The surface that the binder covered was a patch of strands, neighbouring loops and a little helix, with acidic, polar and hydrophobic side chains lying close together. It belonged to an AbrB/MazE/SpoVT family DNA-binding domain-containing protein from Chloroflexota, and the binder was a nanobody of 120 residues. All structures and changes in binding described here were predicted, not measured.

Target sequence, possibly a single domain of the protein: MERTHQIVNDQGLHIPLPLIEEYGFRPGEEVIVEMDADGIRITAAALSQTEIEDKALKLLMRHLGDAVVVNASWAENSPLQAWVVAVSPRGHTAQLGEIVFSKRGDLISNLDEALSQMRRQAIQLAATSK

Starting nanobody: QVQLVESGGGLVQAGGSLRLSCAASGSGSNILEMGWYRQAPGKQREVVATSSEDGNTNYADSVKGRFTISRDNDKNTVDLQMNNLKPEDTADYYCRAFAKDEEGYITGYWGQGTQVTVSS

A model of the two together, with the target as the first chain:
């Protein structure tokens, strides 16, 4: 547990960015502030499924073009605590591979390794008639 | 780099039981979660059951009470005991593992799949 002392002033409470950036707080991004009798809890806002899918498509466009679709799912009840984005060829139910994002939308899988797996799987799918 | 080897699939009559097993091999990675997924013809792949390193488990509603997942962290194996099997359980079953490497990247790995066919 890290501890710091900050002063509330007439503009409120300021926590310097260098103290909190390693916990996932970045300038311009939304936070959730919960207030109750126990105190104030501040957490980074999570992205929605649609926002994660849009982010994944933008990332994949530079590497795979528009030949793929994505489906994000949340790994609930798991230490993973991440969005798993399944990547499939457009019009196909077979899966090419996956990429993993944090709840805030940071890529936490190895992109080069994931792309290599997807390209290899695409070749295998093209070689079979199934 | 993690390799997953599945075993235990086959043909079984409705009401019967089957045990799937999956072994993960490889070094330099911490396996956070292992599980079983399935894909019936013409359908999307769906989660069946997962087991995390800390012992938490999760089951699809359609298999609760009939399937049991168990994990051996020392051997990096995950088993799926499937009881009271129904024709709708017919699918290709895939082992899955998520691993974190020394740099902190998380990668998902799939096995090759094993066919389970439940005859009525």
């Amino acid at each position: 547990m890290e501890r710091t002392h900050q002063i509330v002033n007439d503009q409120g409470l300021h926590i310097p960015l260098p103290l909190i950036e390693e916990y996932g707080f970045r300038p311009g991004e939304e936070v959730i502030v919960e207030m109750d009798a126990d105190g104030i809890r501040i957490t980074a806002a999570a992205l929605s499924q649609t926002e994660i899918e849009d982010k994944a498509l933008k990332l994949l466009m530079r590497h795979l073009g528009d030949a793929v679709v994505v489906n994000a799912s949340w790994a609930e009840n798991s230490p993973l605590q991440a969005w798993v984005v399944a990547v499939s060829p457009r019009g196909h139910t077979a899966q090419l591979g996956e990429i993993v994002f944090s709840k805030r939308g940071d890529l936490i899988s190895n992109l080069d390794e994931a792309l290599s797996q997807m390209r290899r799987q695409a070749i295998q799918l093209a070689a079979t008639s199934k | 780099q993690v390799q997953l080897v599945e075993s235990g699939g086959g043909l079984v009559q409705a009401g019967g039981s089957l045990r799937l097993s999956c072994a993960a091999s490889g070094s330099g990675s911490n396996i956070l979660e292992m599980g079983w997924y399935r894909q019936a013809p013409g359908k999307q792949r769906e989660v069946v059951a997962t087991s995390s390193e800390d012992g938490n488990t999760n089951y699809a509603d359609s298999v609760k009470g009939r399937f049991t997942i168990s994990r051996d962290n020392d051997k990096n194996t995950v088993d799926l005991q499937m009881n009271n099997l129904k024709p709708e359980d017919t699918a290709d079953y895939y082992c899955r593992a998520f691993a974190k490497d020394e740099e902190g990247y998380i990668t998902g790995y799939w096995g090759q799949g094993t066919q389970v066919t439940v005859s009525s």

Numbering ran sequentially along each chain, without an antibody scheme. Every swap was in the binder, and each variant was made from, and compared with, the best design so far.

The first variant combined E33→L in CDR1 with F98→M and T107→N in CDR3. The old residues had no assignable contacts, because the starting design could not be placed reliably on the target. The swaps brought a probable improvement in binding, and a large one. L33 grazed target N77 and S78, and M98 lay against target L80 and V84. N107 nestled against target S109, N110 and E113, hydrogen bonding to the N110 backbone. Shedding a negative charge near an acidic surface may have helped, as may the new hydrogen bond, but no single swap could be credited. All three were carried forward.

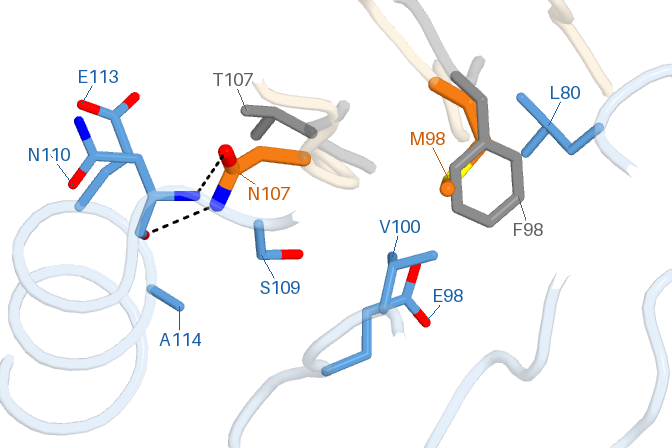
F98→M and T107→N near target L80, V100, S109, N110 and E113, with old side chains gray, new ones orange and target residues blue. Dashes in these pictures mark polar contacts in a single prediction; the description keeps to bonds found in a majority of the models.

Next came S52→I, R96→M and I106→L. S52 had no regular partner, while R96 formed a salt bridge with target E98. I106 rested on target L80, and its backbone hydrogen bonded to target S109 and the backbone of target I108. The predicted hold on the target was far looser. No dependable binding arrangement remained, plausibly because neutral methionine could not replace the salt bridge.

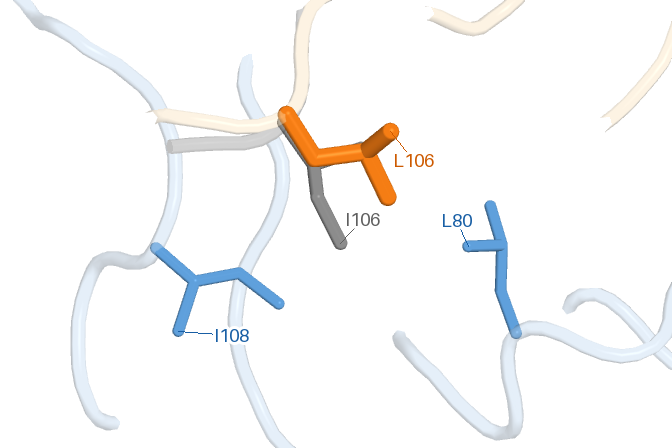
I106→L overlaid on the earlier design's pose, beside target L80 and I108.

S29→F, M98→F and I106→V replaced, respectively, a serine with no lasting contact, the methionine against target L80 and V84, and the isoleucine on target L80. No real effect on affinity was expected, and the swaps were not kept. F29 found no partner, while F98 reached target V100 as well as L80 and V84. V106 kept its backbone bonds but lost target L80, and binder Q1 left target E113. Gains and losses may have cancelled.

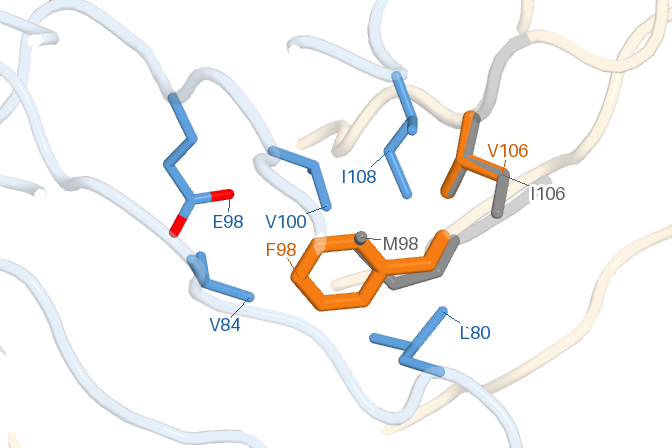
I106→V and M98→F among target L80, V84, V100 and I108.

Another variant carried L32→W, I106→M and N107→H. L32 had brushed target L80, I106 had joined target L80, I108 and S109, and N107 had bonded to the backbone of target N110. The interface was predicted to become much weaker. The binder had no settled position, so contacts could not explain the result, though bulkier or differently shaped side chains may have fitted poorly.

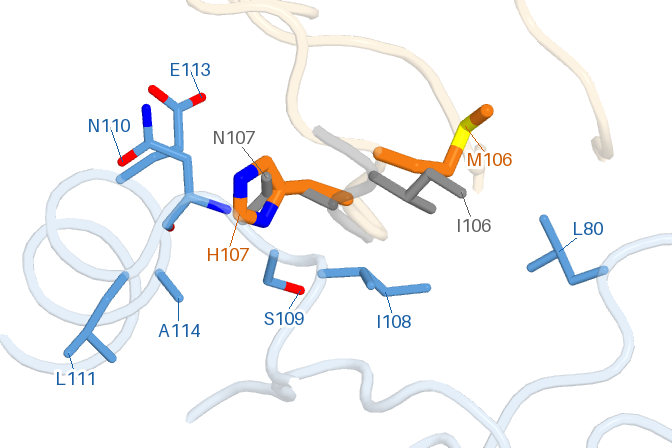
I106→M and N107→H overlaid on the earlier design's pose, near target L80, I108, N110 and E113.

S52→G, N107→D and G108→L changed the unengaged serine, the asparagine beside target N110 and E113, and a glycine whose backbone bonded to target Q117. As modelled, the nanobody now bound far less readily. G52 skimmed target N77, and L108 met target V84, E98 and V100. D107 kept the bond to target N110 but put a negative charge near target E113, which lost its contacts with binder Q1 and Y109. Repulsion may have outweighed the added packing: aspartate resembles asparagine in shape, but is a poor neighbour for glutamate.

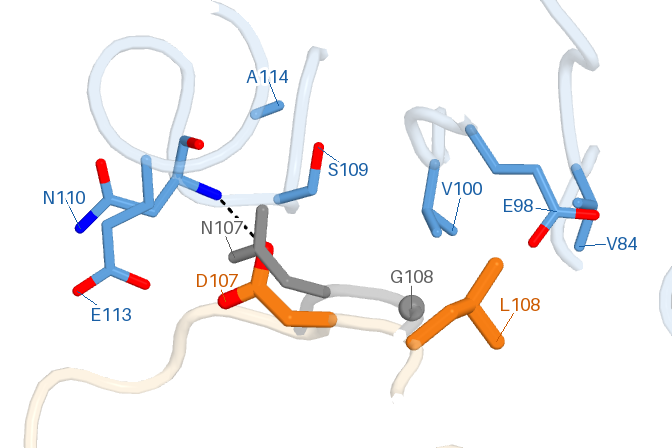
N107→D and G108→L with target V84, E98, V100, N110 and E113.

G28→N altered a CDR1 glycine that had no persistent contact with the target. For binding, this was a probable wash. N28 was just as unengaged, which likely explained the indifference, although binder L33 settled against target S78. The swap was not retained.

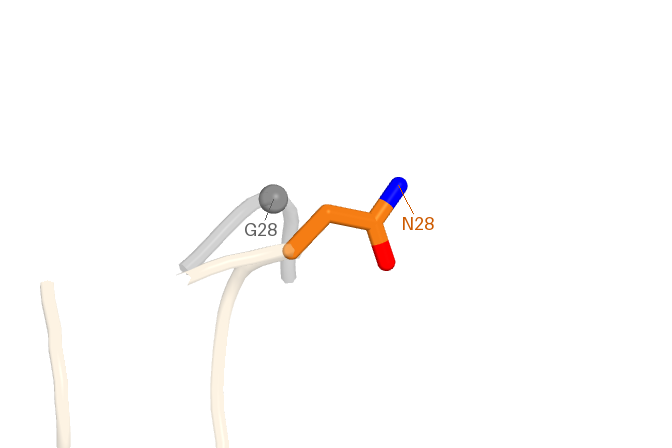
G28→N, with no target residue near enough to be drawn.

L32→I, G108→H and Y109→F came together. L32 had lightly touched target L80, G108 had bonded to target Q117, and Y109 had lain against target E113 and Q117, hydrogen bonding to E113. The computed grip on the target was much looser. No reliable complex emerged. Phenylalanine lacks tyrosine's hydrogen-bonding hydroxyl, and histidine needs much more room than glycine, so either could have contributed.

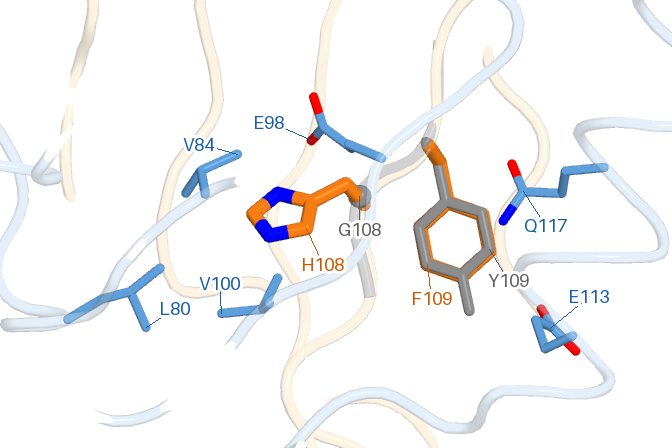
G108→H and Y109→F overlaid on the earlier design's pose, near target V84, V100, E113 and Q117.

The next swaps were L32→M, N58→T and N107→H. L32 had grazed target L80, N58 had hydrogen bonded to target N77, and N107 had held the backbone of target N110. Expected affinity was about unchanged, and none was kept. M32 pressed more fully against target L80, while T58 only brushed target A75 and E76. H107 touched target N110 and E113 without the hydrogen bond. New contacts, including binder L33 with target L80 and binder R96 with target N77, may have offset the losses.

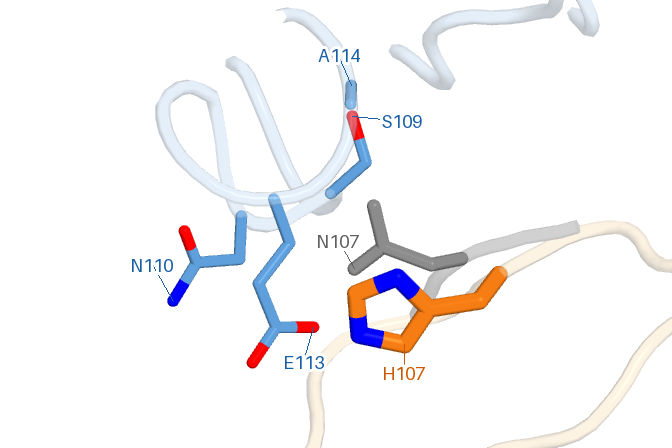
N107→H beside target S109, N110, E113 and A114.

N30→I, N58→K and N107→T replaced three asparagines: one without a partner, one bonded to target N77 and one bonded to target N110. The modelled interface became weaker. I30 stayed free, and K58 formed a salt bridge with target E76. T107 made no lasting contact, and its neighbours I106 and G108 lost their bonds to target S109 and Q117. Loosening this stretch of CDR3 probably cost more than the salt bridge offered.

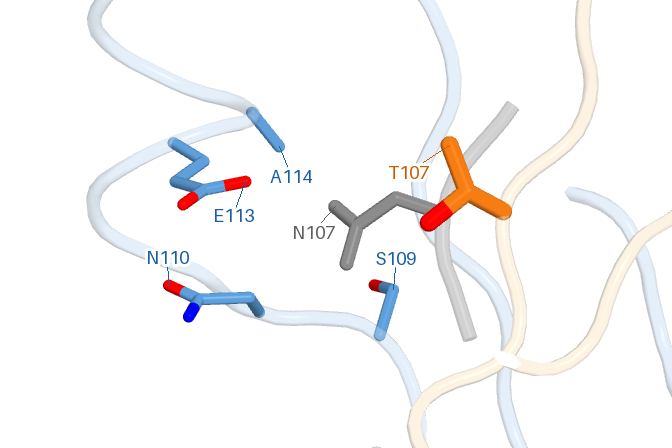
N107→T beside target S109, N110, E113 and A114.

N107→H was then tried alone, replacing the amide that sat against target S109, N110 and E113 and bonded to the N110 backbone. The binder was predicted to engage the target much less readily. H107 still touched target N110 and E113, but the hydrogen bond vanished, and binder I106 lost target L80 and S109. The ring apparently could not reproduce the small amide's fit. This suggested that L32→M, N58→T or both had compensated for the same histidine earlier.

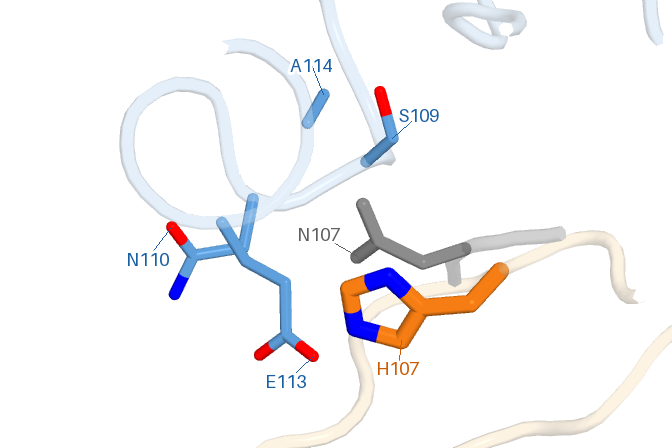
The single swap N107→H with target S109, N110, E113 and A114.

R96→Y exchanged the arginine that paired with target E98. The result was a probable impairment of binding, and a severe one. The nanobody could no longer be placed with any certainty. Tyrosine is large and can hydrogen bond but carries no positive charge, so this variant, like the one containing M96, pointed to the salt bridge as an anchor.

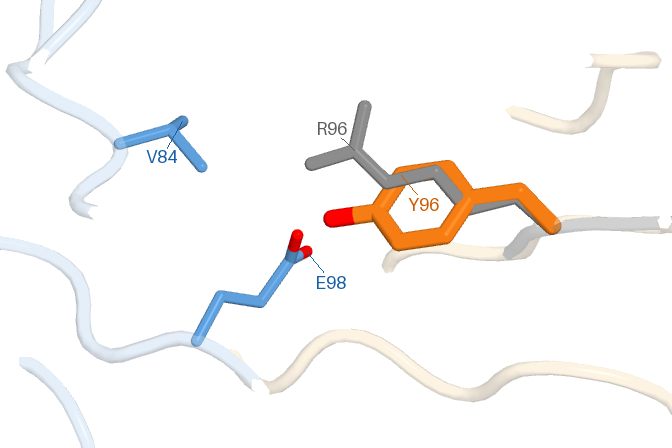
R96→Y overlaid on the earlier design's pose, near target V84 and E98.

N58→K, on its own, replaced the CDR2 asparagine that lay against target N77 and hydrogen bonded to it. The predicted hold was tighter. K58 still leaned on target N77, and binder T50 and N56 gained backbone hydrogen bonds to that residue, while binder Q112 bonded to target Q124. No salt bridge with target E76 appeared this time, so better seating of CDR2 was the likelier reason. A useful swap had apparently been masked by its earlier companions, and this variant became the best design so far.

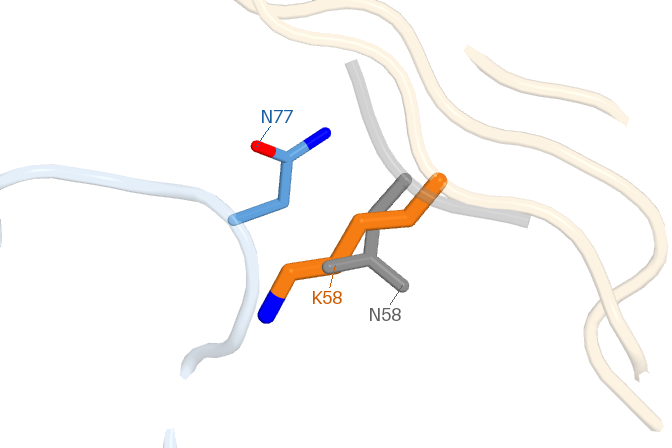
N58→K beside target N77.

On that background came Y105→W, I106→W and G108→R. Y105 had rested against target S109 and N110, I106 had engaged target L80, I108 and S109, and G108 had bonded to target Q117. The expected effect on affinity was strongly detrimental. No convincing bound position was found. Three larger side chains may have crowded a segment whose backbone ran directly alongside the target's.

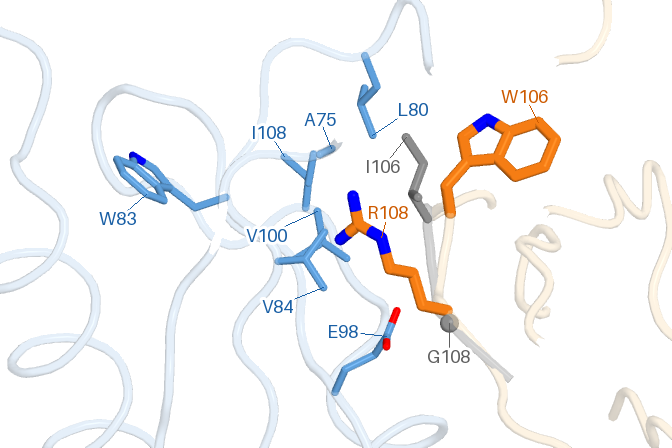
I106→W and G108→R overlaid on the earlier design's pose, among target L80, V84, E98, V100 and I108.

D101→G, Y105→I and N107→F all involved neighbours of target N110: D101 had brushed it, Y105 had lain against it, and N107 had bonded to its backbone. The interface was computed to become far weaker. The binder's placement turned uncertain. Phenylalanine could not supply asparagine's hydrogen bond, consistent with earlier swaps at 107, though losing the tyrosine ring or adding a flexible glycine could also have mattered.

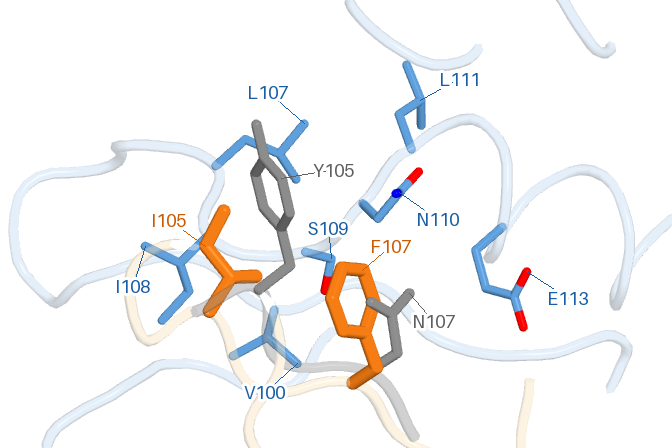
N107→F and Y105→I overlaid on the earlier design's pose, near target I108, S109, N110 and E113.

L33→Q, T50→R and Y105→R followed. L33 had touched target N77, T50 had hydrogen bonded to it, and Y105 had covered target S109 and N110. In the prediction, this nanobody bound far less readily. There was no trustworthy complex to inspect. Long polar side chains may have disrupted the close fit, and added positive charge was evidently not enough despite the acidic residues on this surface.

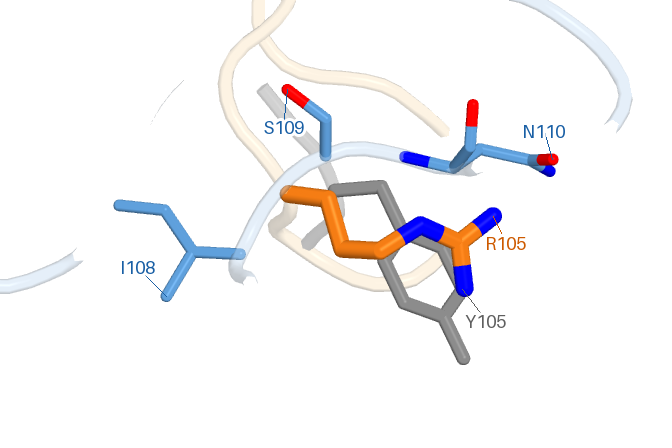
Y105→R overlaid on the earlier design's pose, beside target I108, S109 and N110.

L33→I, T50→V and N56→D changed the group around target N77, which L33 had touched and both T50 and N56 had hydrogen bonded. Binding was probably impaired. I33 met target S78 and L80 instead, V50 merely grazed target N77, and D56 had no stable partner. Binder W110 and Q112 also lost their bonds to target E98 and Q124. Dismantling the polar network around target N77 was a likely cause, since valine matches threonine's shape but lacks its hydroxyl.

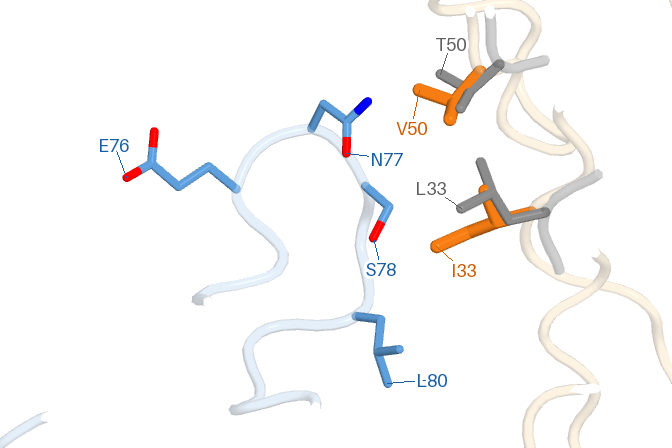
L33→I and T50→V with target E76, N77, S78 and L80.

I106→V shortened the residue that rested on target L80 and bonded through its backbone to target I108 and S109. The modelled hold was neither appreciably tighter nor looser, and the swap was not kept. V106 preserved those bonds and lay against target L80 and I108. As in the earlier valine variant, a similar branched side chain seemed sufficient to keep the backbone in place.

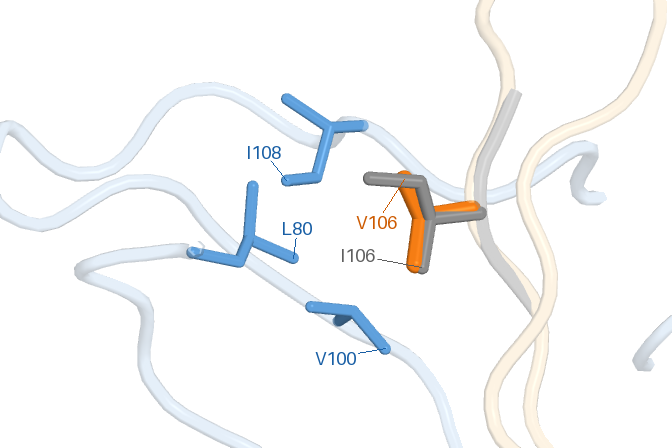
I106→V among target L80, V100 and I108.

E53→I, M98→F and G108→P were combined next. E53 had no regular contact, M98 lay against target L80, and G108 bonded to target Q117. The predicted effect on affinity was beneficial. I53 met target P79, F98 covered target L80 and V84, and P108 sat on target V100. Binder S52 and K58 gained bonds to the backbone of target S78 and E76, although binder I106 lost target L80 and S109. Broader hydrophobic contact plausibly drove the gain, and proline may have stiffened CDR3, but the contributions could not be separated. All three swaps were kept.

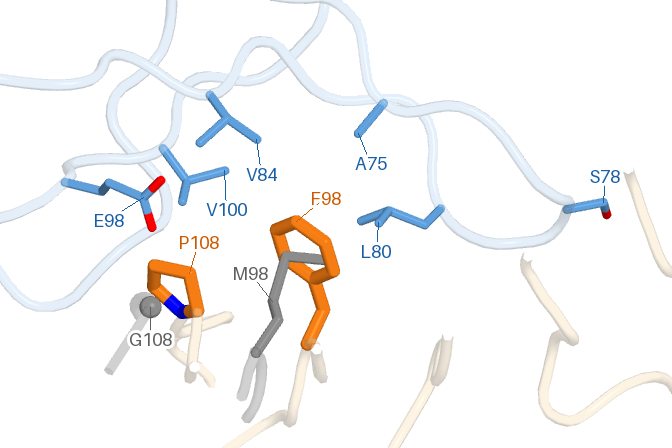
M98→F and G108→P among target L80, V84, E98 and V100.

That variant was the best overall, with a confidently modelled interface and far better predicted binding than the start. It carried E33→L, E53→I, N58→K, T107→N and G108→P, while position 98 had returned to its original phenylalanine.

Final nanobody: QVQLVESGGGLVQAGGSLRLSCAASGSGSNILLMGWYRQAPGKQREVVATSSIDGNTKYADSVKGRFTISRDNDKNTVDLQMNNLKPEDTADYYCRAFAKDEEGYINPYWGQGTQVTVSS

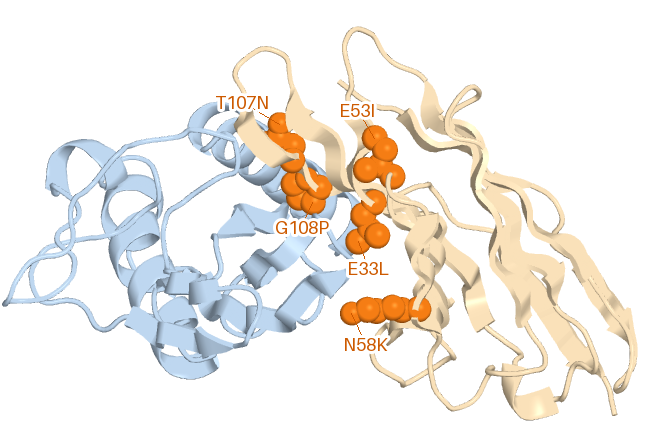
The whole final complex, with the target pale blue, the binder pale orange and side chains that differ from the start as orange spheres.

Against this target, the predictions favored a CDR3 held by precise polar contacts. The clearest evidence, from single swaps, was for positively charged R96 opposite target E98 and the small neutral amide of N107 at the backbone of target N110. Isoleucine or valine at 106 supported backbone pairing with target I108. Binder Y105 covered target I108 to N110 and framework W110 bonded to target E98, though neither was tested alone.

Around those anchors, the predictions favored hydrophobic side chains facing hydrophobic spots: L33 and F98 at target L80, F98 also at target V84, I53 at target P79 and P108 at target V100, all supported only in combination. In CDR2 they favored lysine at 58, with small polar residues at 50 and 56 bonding to target N77. They argued against removing the charge at 96, putting an acid or a ring at 107, crowding positions 105 to 108 with larger side chains, or stripping target N77 of its hydrogen-bond partners.